# Mutating a nanobody against a Spo0E family phosphatase

The target is an aspartyl-phosphate phosphatase Spo0E family protein from Paenibacillus.

Target sequence: MKNPSSPEAIQDQILILQMDLEELRSEMVRIGFEFGLRSKEVIEASQKLDIKINQHMTLKKQLHQCKKPTT

Starting nanobody binder, numbered sequentially along the chain: QVQLVESGGGLVQAGGSLRLSCAASGSILGRALVGWYRQAPGKQRELVAVILGESGTNYADSVEGRSTISSDNAKNTVYLQLSSLKPEDTAVYYCNAIPFSLRSSPKFSDYWGQGTQVTVSS

Predicted structure:
């Protein structure tokens, strides 16, 4: 089991979130086209997407902190 | 409040091309679902193309293969490239957007702008 705070574990979480983001982006584009950009379906999808974008940004910041030079 | 301004329309002969621009007053189009719409006289406004961020795109059947929607987030602008234009593409073109987040994204205007007129002569 990987240490959840290790750079490798953080990178794995980033990759999973990237896949989730791509799926949600595709879904949001399809829903926006079908139901309209301001539909409740788009609003619900945008809320899910916002949560995952914020998680992704947090993990990238954590990974950047792990990769700072020590010299 | 973010404003969106359409430009790039004009009079063009059938078979021609135009690039429409949707310029934002702030650096937020990368976190928005942006749509290009058009409205011909006497018809309802219809969605033509949609982009999410820089790469998630979809198109109406009537313009698929003849249009490309793209984003330049450094310029805060979304483009609609129209090619092989037909007289039936004559319309006022509008852009509009919705942010991903109610908490972290600026509000976009709920009102339609003046749009940009595309007129395709035969």
């Amino acid at each position: 089991m990987k240490n959840p705070s290790s750079p490798e574990a953080i990178q794995d979480q980033i990759l999973i979130l990237q896949m989730d983001l791509e799926e949600l982006r595709s879904e949001m584009v399809r829903i926006g086209f079908e139901f309209g950009l301001r539909s409740k379906e788009v609003i619900e999808a945008s809320q899910k997407l916002d949560i995952k974008i914020n998680q992704h940004m947090t993990l990238k910041k954590q990974l950047h902190q792990c990769k700072k030079p020590t010299t | 409040q973010v404003q969106l301004v359409e430009s790039g329309g004009g009079l063009v002969q059938a078979g021609g091309s135009l690039r429409l621009s949707c310029a934002a007053s702030g650096s937020i189009l990368g976190r928005a679902l942006v749509g290009w719409y058009r409205q011909a006289p006497g018809k309802q406004r219809e969605l033509v193309a949609v982009i999410l961020g820089e790469s998630g795109t979809n198109y109406a059947d009537s313009v698929e293969g003849r249009s490309t929607i793209s984003s330049d987030n450094a310029k805060n602008t979304v483009y609609l490239q129209l090619s092989s234009l037909k007289p039936e593409d004559t319309a006022v073109y509008y852009c509009n957007a919705i942010p991903f987040s109610l908490r972290s994204s600026p509000k976009f205007s709920d009102y339609w702008g003046q749009g940009t007129q595309v007129t395709v002569s035969s």

All structures and binding effects described here come from a prediction model, not from laboratory measurements.

## The CDR loops and the target's nonpolar surface

Will the target be bound less tightly after the binder mutations S55T/S101P?

Result: No, more tightly, according to the prediction. The starting binder has no reliable placement, whereas this variant settles with T55 in CDR2 grazing target E22 and S26, and P101 in CDR3 grazing target D50. Proline may stiffen the loop, but neither mutation is tested alone. This variant becomes the reference, the design that subsequent variants build on and are compared with.

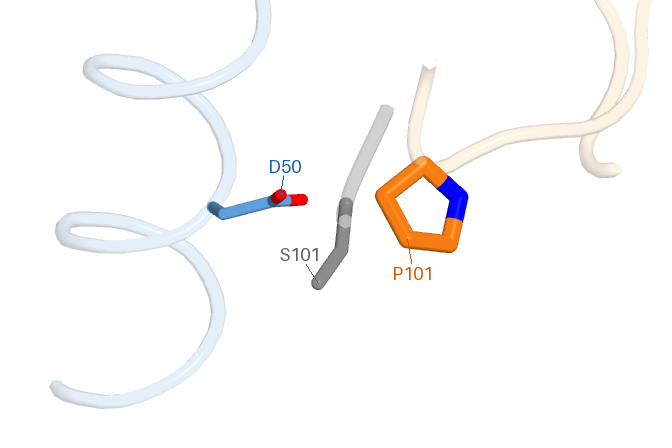
S101P beside target D50, with the old side chain gray, the new one orange and the target blue. Throughout, dashed lines are the polar contacts of just the one model drawn; a bond that most other predictions lack is treated as absent in the text.

With G35D/F100L/S109T, does the binder become less sticky toward the target?

Result: Yes, it is predicted to be less sticky, and its placement becomes uncertain. In the reference, binder F100 rests against target M28, S46 and L49, while binder G35 and S109 skim target L37 and R38, respectively. Losing the ring or putting a charge near leucine could be responsible.

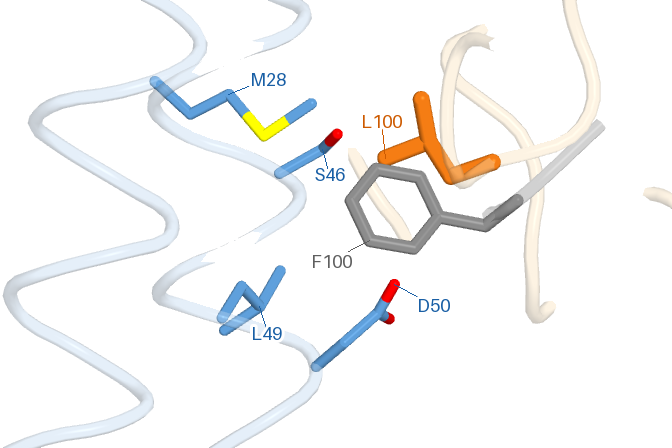
F100L laid onto the earlier pose, with target M28, S46, L49 and D50.

Which direction does binding move with V50I/N58K/L102Y?

Result: Nowhere; predicted binding stays about flat, and the reference stands. Binder I50 trades target V29 for G32, binder K58 loses target V29, and binder Y102 keeps target I43 and S46 but loses M28 and V42. Gains elsewhere, including binder L52 meeting target V29, may compensate.

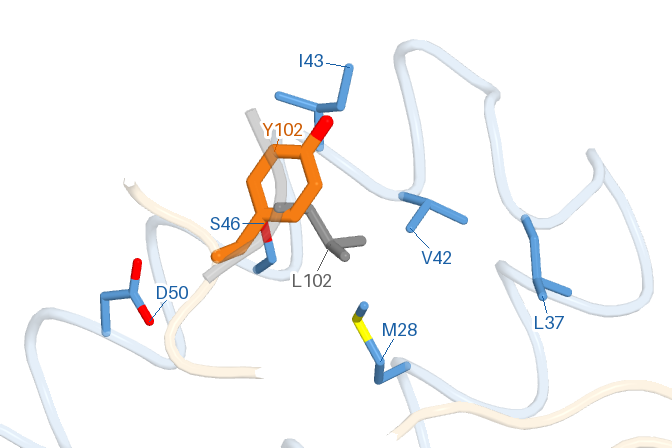
L102Y among target M28, V42, I43 and S46.

Would L33K/I98K/L102Y make the binder better?

Result: Probably not; it looks far worse, with no dependable bound arrangement. In the reference, binder L33 in CDR1 and I98 in CDR3 both cover target L37, and I98 also meets target R38. Since L102Y is tolerated in the previous combination, suspicion falls on the lysines, which bring positive charge beside a leucine and an arginine.

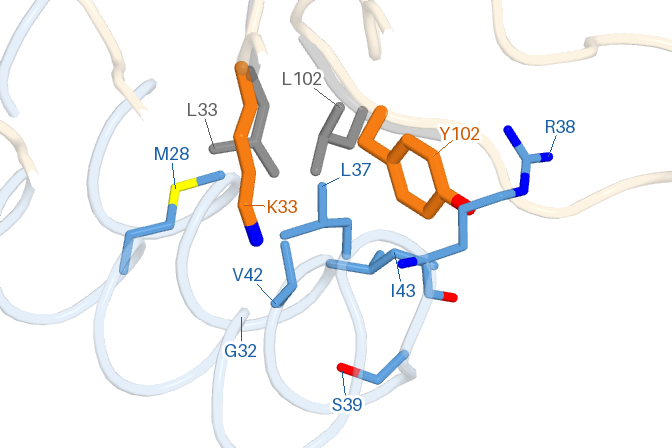
L102Y and L33K laid onto the earlier pose, with target M28, L37, R38, V42 and I43.

## CDR2 and the helix around target R25

Does G56A affect how the binder binds the target?

Result: It seems to: predicted binding improves. Binder G56 only brushes target R25, S26 and V29, whereas alanine sits against R25 and V29. Its methyl group plausibly fills a small gap, outweighing the lost contact between binder L102 and target V42. G56A joins the reference.

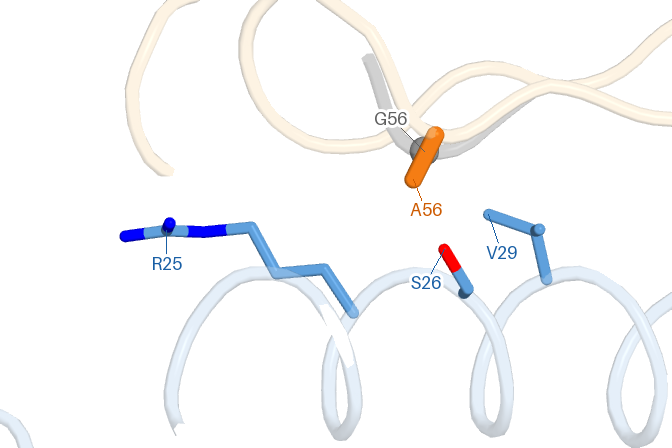
G56A beside target R25, S26 and V29.

Does L52I/P101Y show enhanced affinity over the reference?

Result: No, predicted affinity is diminished. Binder I52 keeps target R25 and M28 and adds V29, while binder Y101, like proline, hardly reaches target D50. These contacts do not explain the decline.

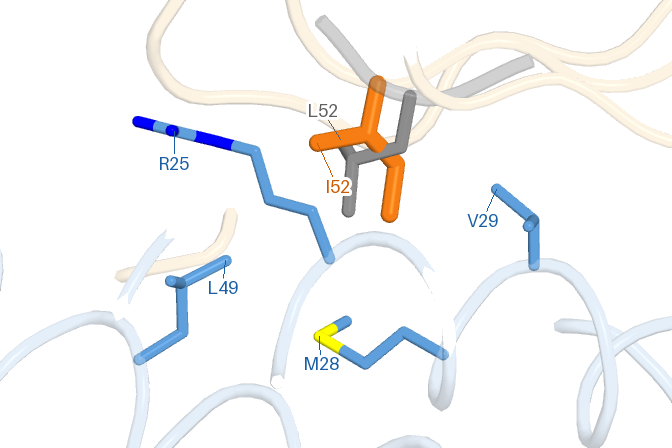
L52I with target R25, M28, V29 and L49.

Will the target be bound less tightly after L52F?

Result: No, the model predicts tighter binding. Binder F52 retains target R25 and M28 and extends to L49, so the larger ring probably fills this mostly nonpolar space better. Binder F100 also gains target D50 and I53. L52F is carried forward.

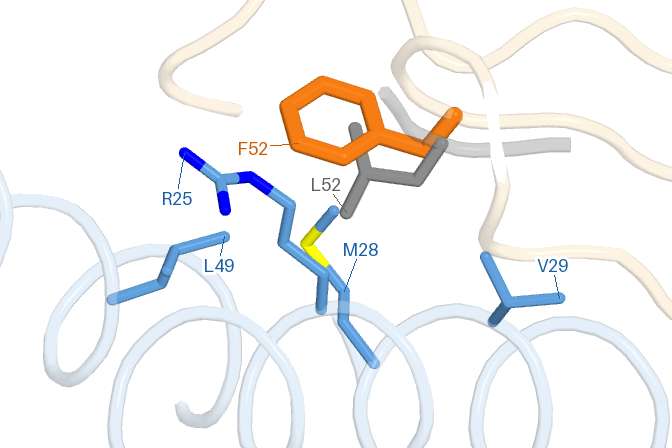
L52F with target R25, M28, V29 and L49.

Does A56P leave the binder less sticky?

Result: Yes, it is expected to be less sticky. Proline keeps alanine's contacts with target R25 and V29 and adds S26, so lost contact is no explanation. Its constrained backbone may suit this part of CDR2 poorly.

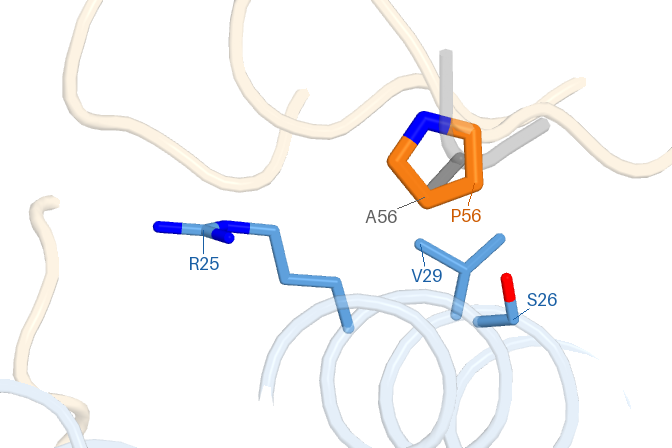
A56P beside target R25, S26 and V29.

## CDR3, CDR2 and the surface from target R25 to I53

Which way does binding move with F52Y/R103F/D110G?

Result: Sharply downward in the prediction. Binder D110 loses its salt bridge to target R38, and binder L102 its backbone hydrogen bond to target S46. Binder Y52 keeps phenylalanine's partners, and F103 gains packing against target I43, S46 and Q47. This variant alone cannot apportion the blame.

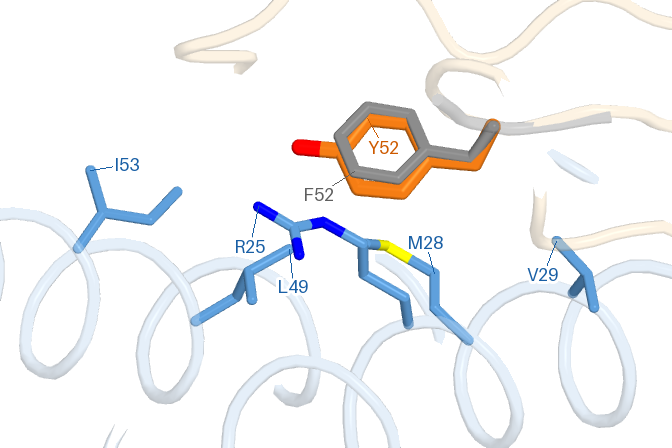
F52Y with target R25, M28, V29, L49 and I53.

Would A56P/P101S/L102G improve the binder?

Result: Probably not; it looks much worse. Binder L102 lies against target V42, I43 and S46, with a backbone hydrogen bond to S46; glycine keeps none of this. Binder S101 also has less contact with target D50 than proline does. A56P is unfavorable alone, and a smaller, more flexible CDR3 surface may add to the damage.

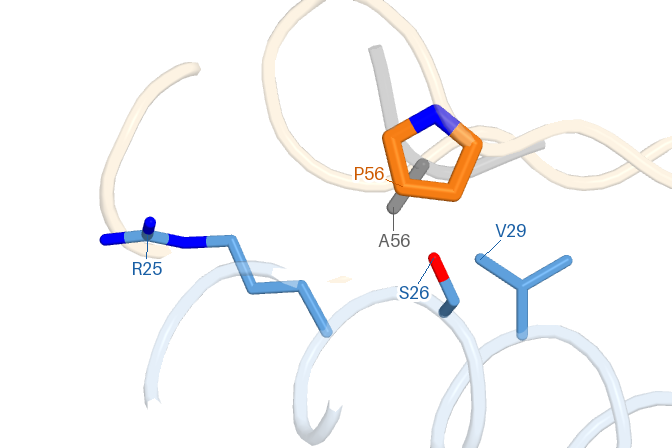
A56P near target R25, S26 and V29.

Does D110T affect binding?

Result: It seems to: modelled binding weakens greatly. Binder D110 forms a salt bridge with R38 in a target loop, while neutral threonine scarcely reaches it. This isolated mutation suggests that the charge pairing matters.

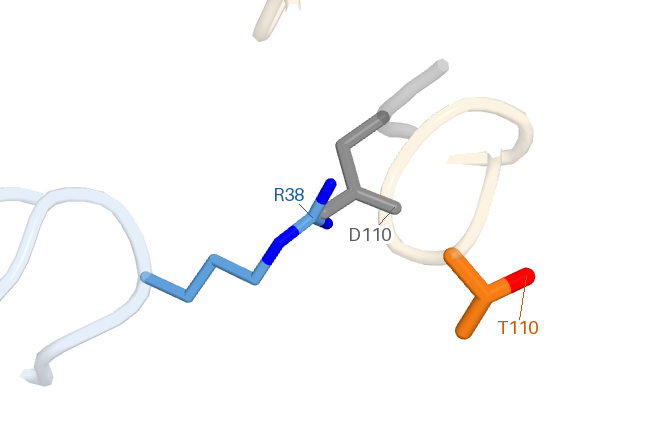
D110T beside target R38, with the old binder laid onto the new pose.

Does F52Y alone enhance affinity over the reference?

Result: No, computed affinity is greatly diminished. The ring still meets target R25, M28 and L49, but binder P101 and L102 lose their packing against target D50 and V42, respectively. The added hydroxyl may be costly to bury or may nudge CDR3 aside. A new hydrogen bond from binder T55 to target E22 does not compensate.

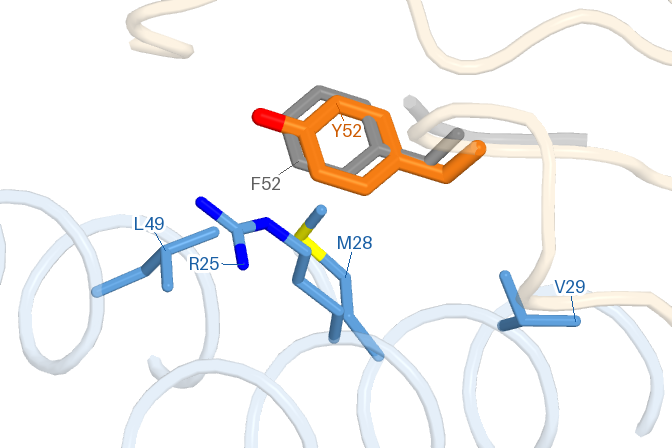
F52Y among target R25, M28, V29 and L49.

Will the target be held less tightly after S109D?

Result: No, about equally tightly in the model, and the mutation is not kept. Binder S109 hydrogen-bonds to target R38, whereas aspartate makes no lasting contact. That bond appears dispensable, and a nearby acid does not automatically form a salt bridge.

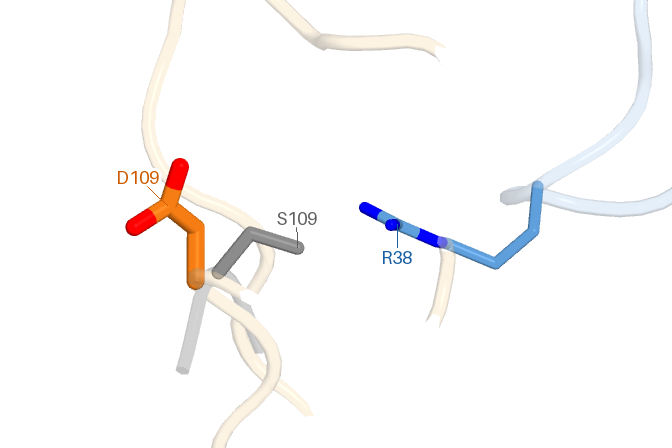
S109D near target R38.

With F100A/L102F, does the binder become less sticky?

Result: Yes, it is predicted to be far less sticky. Binder F100 spans target M28, S46, L49, D50 and I53, and alanine loses them all. Binder F102 gives up target V42 and I43 for M28 and shifts its backbone hydrogen bond from target S46 to D50. Losing the broad F100 contact is the likelier cause, though it is not isolated.

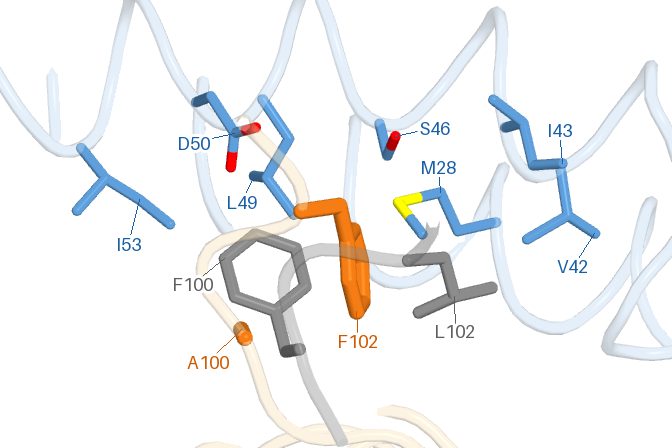
L102F and F100A with target M28, V42, I43, S46, L49, D50 and I53.

## The surface around target V29, F33 and L37

Which direction does binding move with N58Y/I98V/R103G?

Result: Upward, by prediction. Binder N58 meets only target F33, while tyrosine also covers V29 and R30. Binder V98 retains target L37 and R38, binder position 103 still just skims target I43, and binder N96 gains a hydrogen bond to target R38. The broader aromatic contact is a plausible contributor, but credit belongs to the combination, and all three mutations enter the reference.

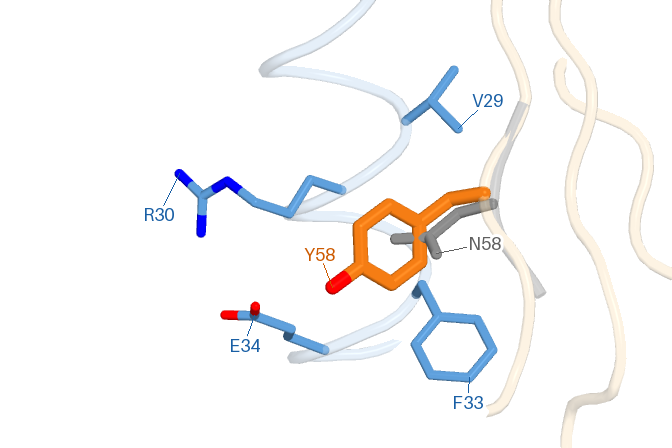
N58Y with target V29, R30, F33 and E34.

Would F52L/Y58R make the binder better?

Result: Probably not; it looks worse. Binder L52 no longer reaches target L49, reversing an earlier favorable mutation. Binder R58 keeps tyrosine's partners but puts positive charge beside target R30. Either could contribute, as could the loss of CDR3 backbone hydrogen bonds to target S46 and R38.

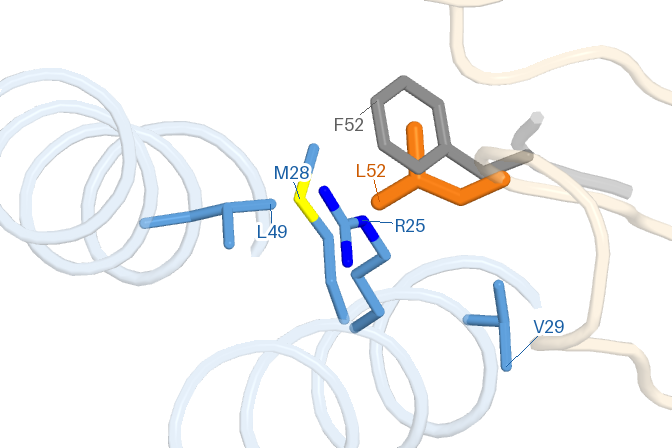
F52L with target R25, M28, V29 and L49.

Does G35D/A56T/D110T affect how the binder holds the target?

Result: It seems to: predicted binding weakens greatly, and no reliable placement remains. In the reference, binder A56 rests on target R25, while binder G35 and D110 only graze target L37 and R38, respectively. D110T is suspect from its earlier solo test, although this reference lacks the salt bridge. Both variants containing G35D lose their placement, so charge near target L37 is also suspect.

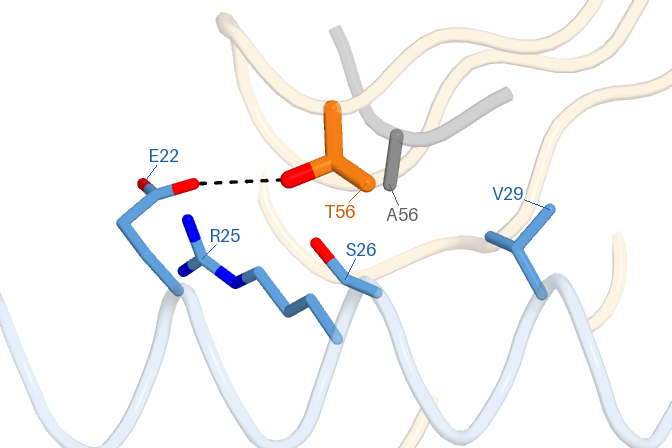
A56T with target E22, R25, S26 and V29.

## The whole interface

The best design carries L52F/S55T/G56A/N58Y/I98V/S101P/R103G. It is predicted to bind far better than the start, with moderate confidence in its interface.

Final sequence: QVQLVESGGGLVQAGGSLRLSCAASGSILGRALVGWYRQAPGKQRELVAVIFGETATYYADSVEGRSTISSDNAKNTVYLQLSSLKPEDTAVYYCNAVPFPLGSSPKFSDYWGQGTQVTVSS

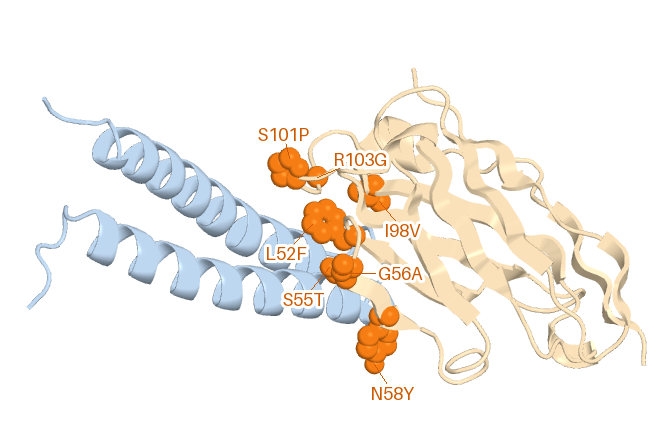
The final complex, with the target pale blue, the binder pale orange and side chains that differ from the start as orange spheres.

The predictions favor broad nonpolar coverage of the target's helices. Binder F52 and F100 share target M28 and L49, binder L102 covers target V42, I43 and S46, and binder V50 and Y58 meet target V29 and F33. Alanine suits binder position 56, and proline at 101 belongs to a favored pair of mutations. At the target loop, binder L33, Y37 and V98 surround target L37, while binder N96 and S109 hydrogen-bond to target R38. Keeping binder D110 nearby is favored, even though its final contact is slight.

In the binder, the predictions most clearly disfavor tyrosine at 52, proline at 56 and threonine at 110. Less directly, from combined mutations, they argue against shrinking binder F100 or L102 and against placing charges around target L37.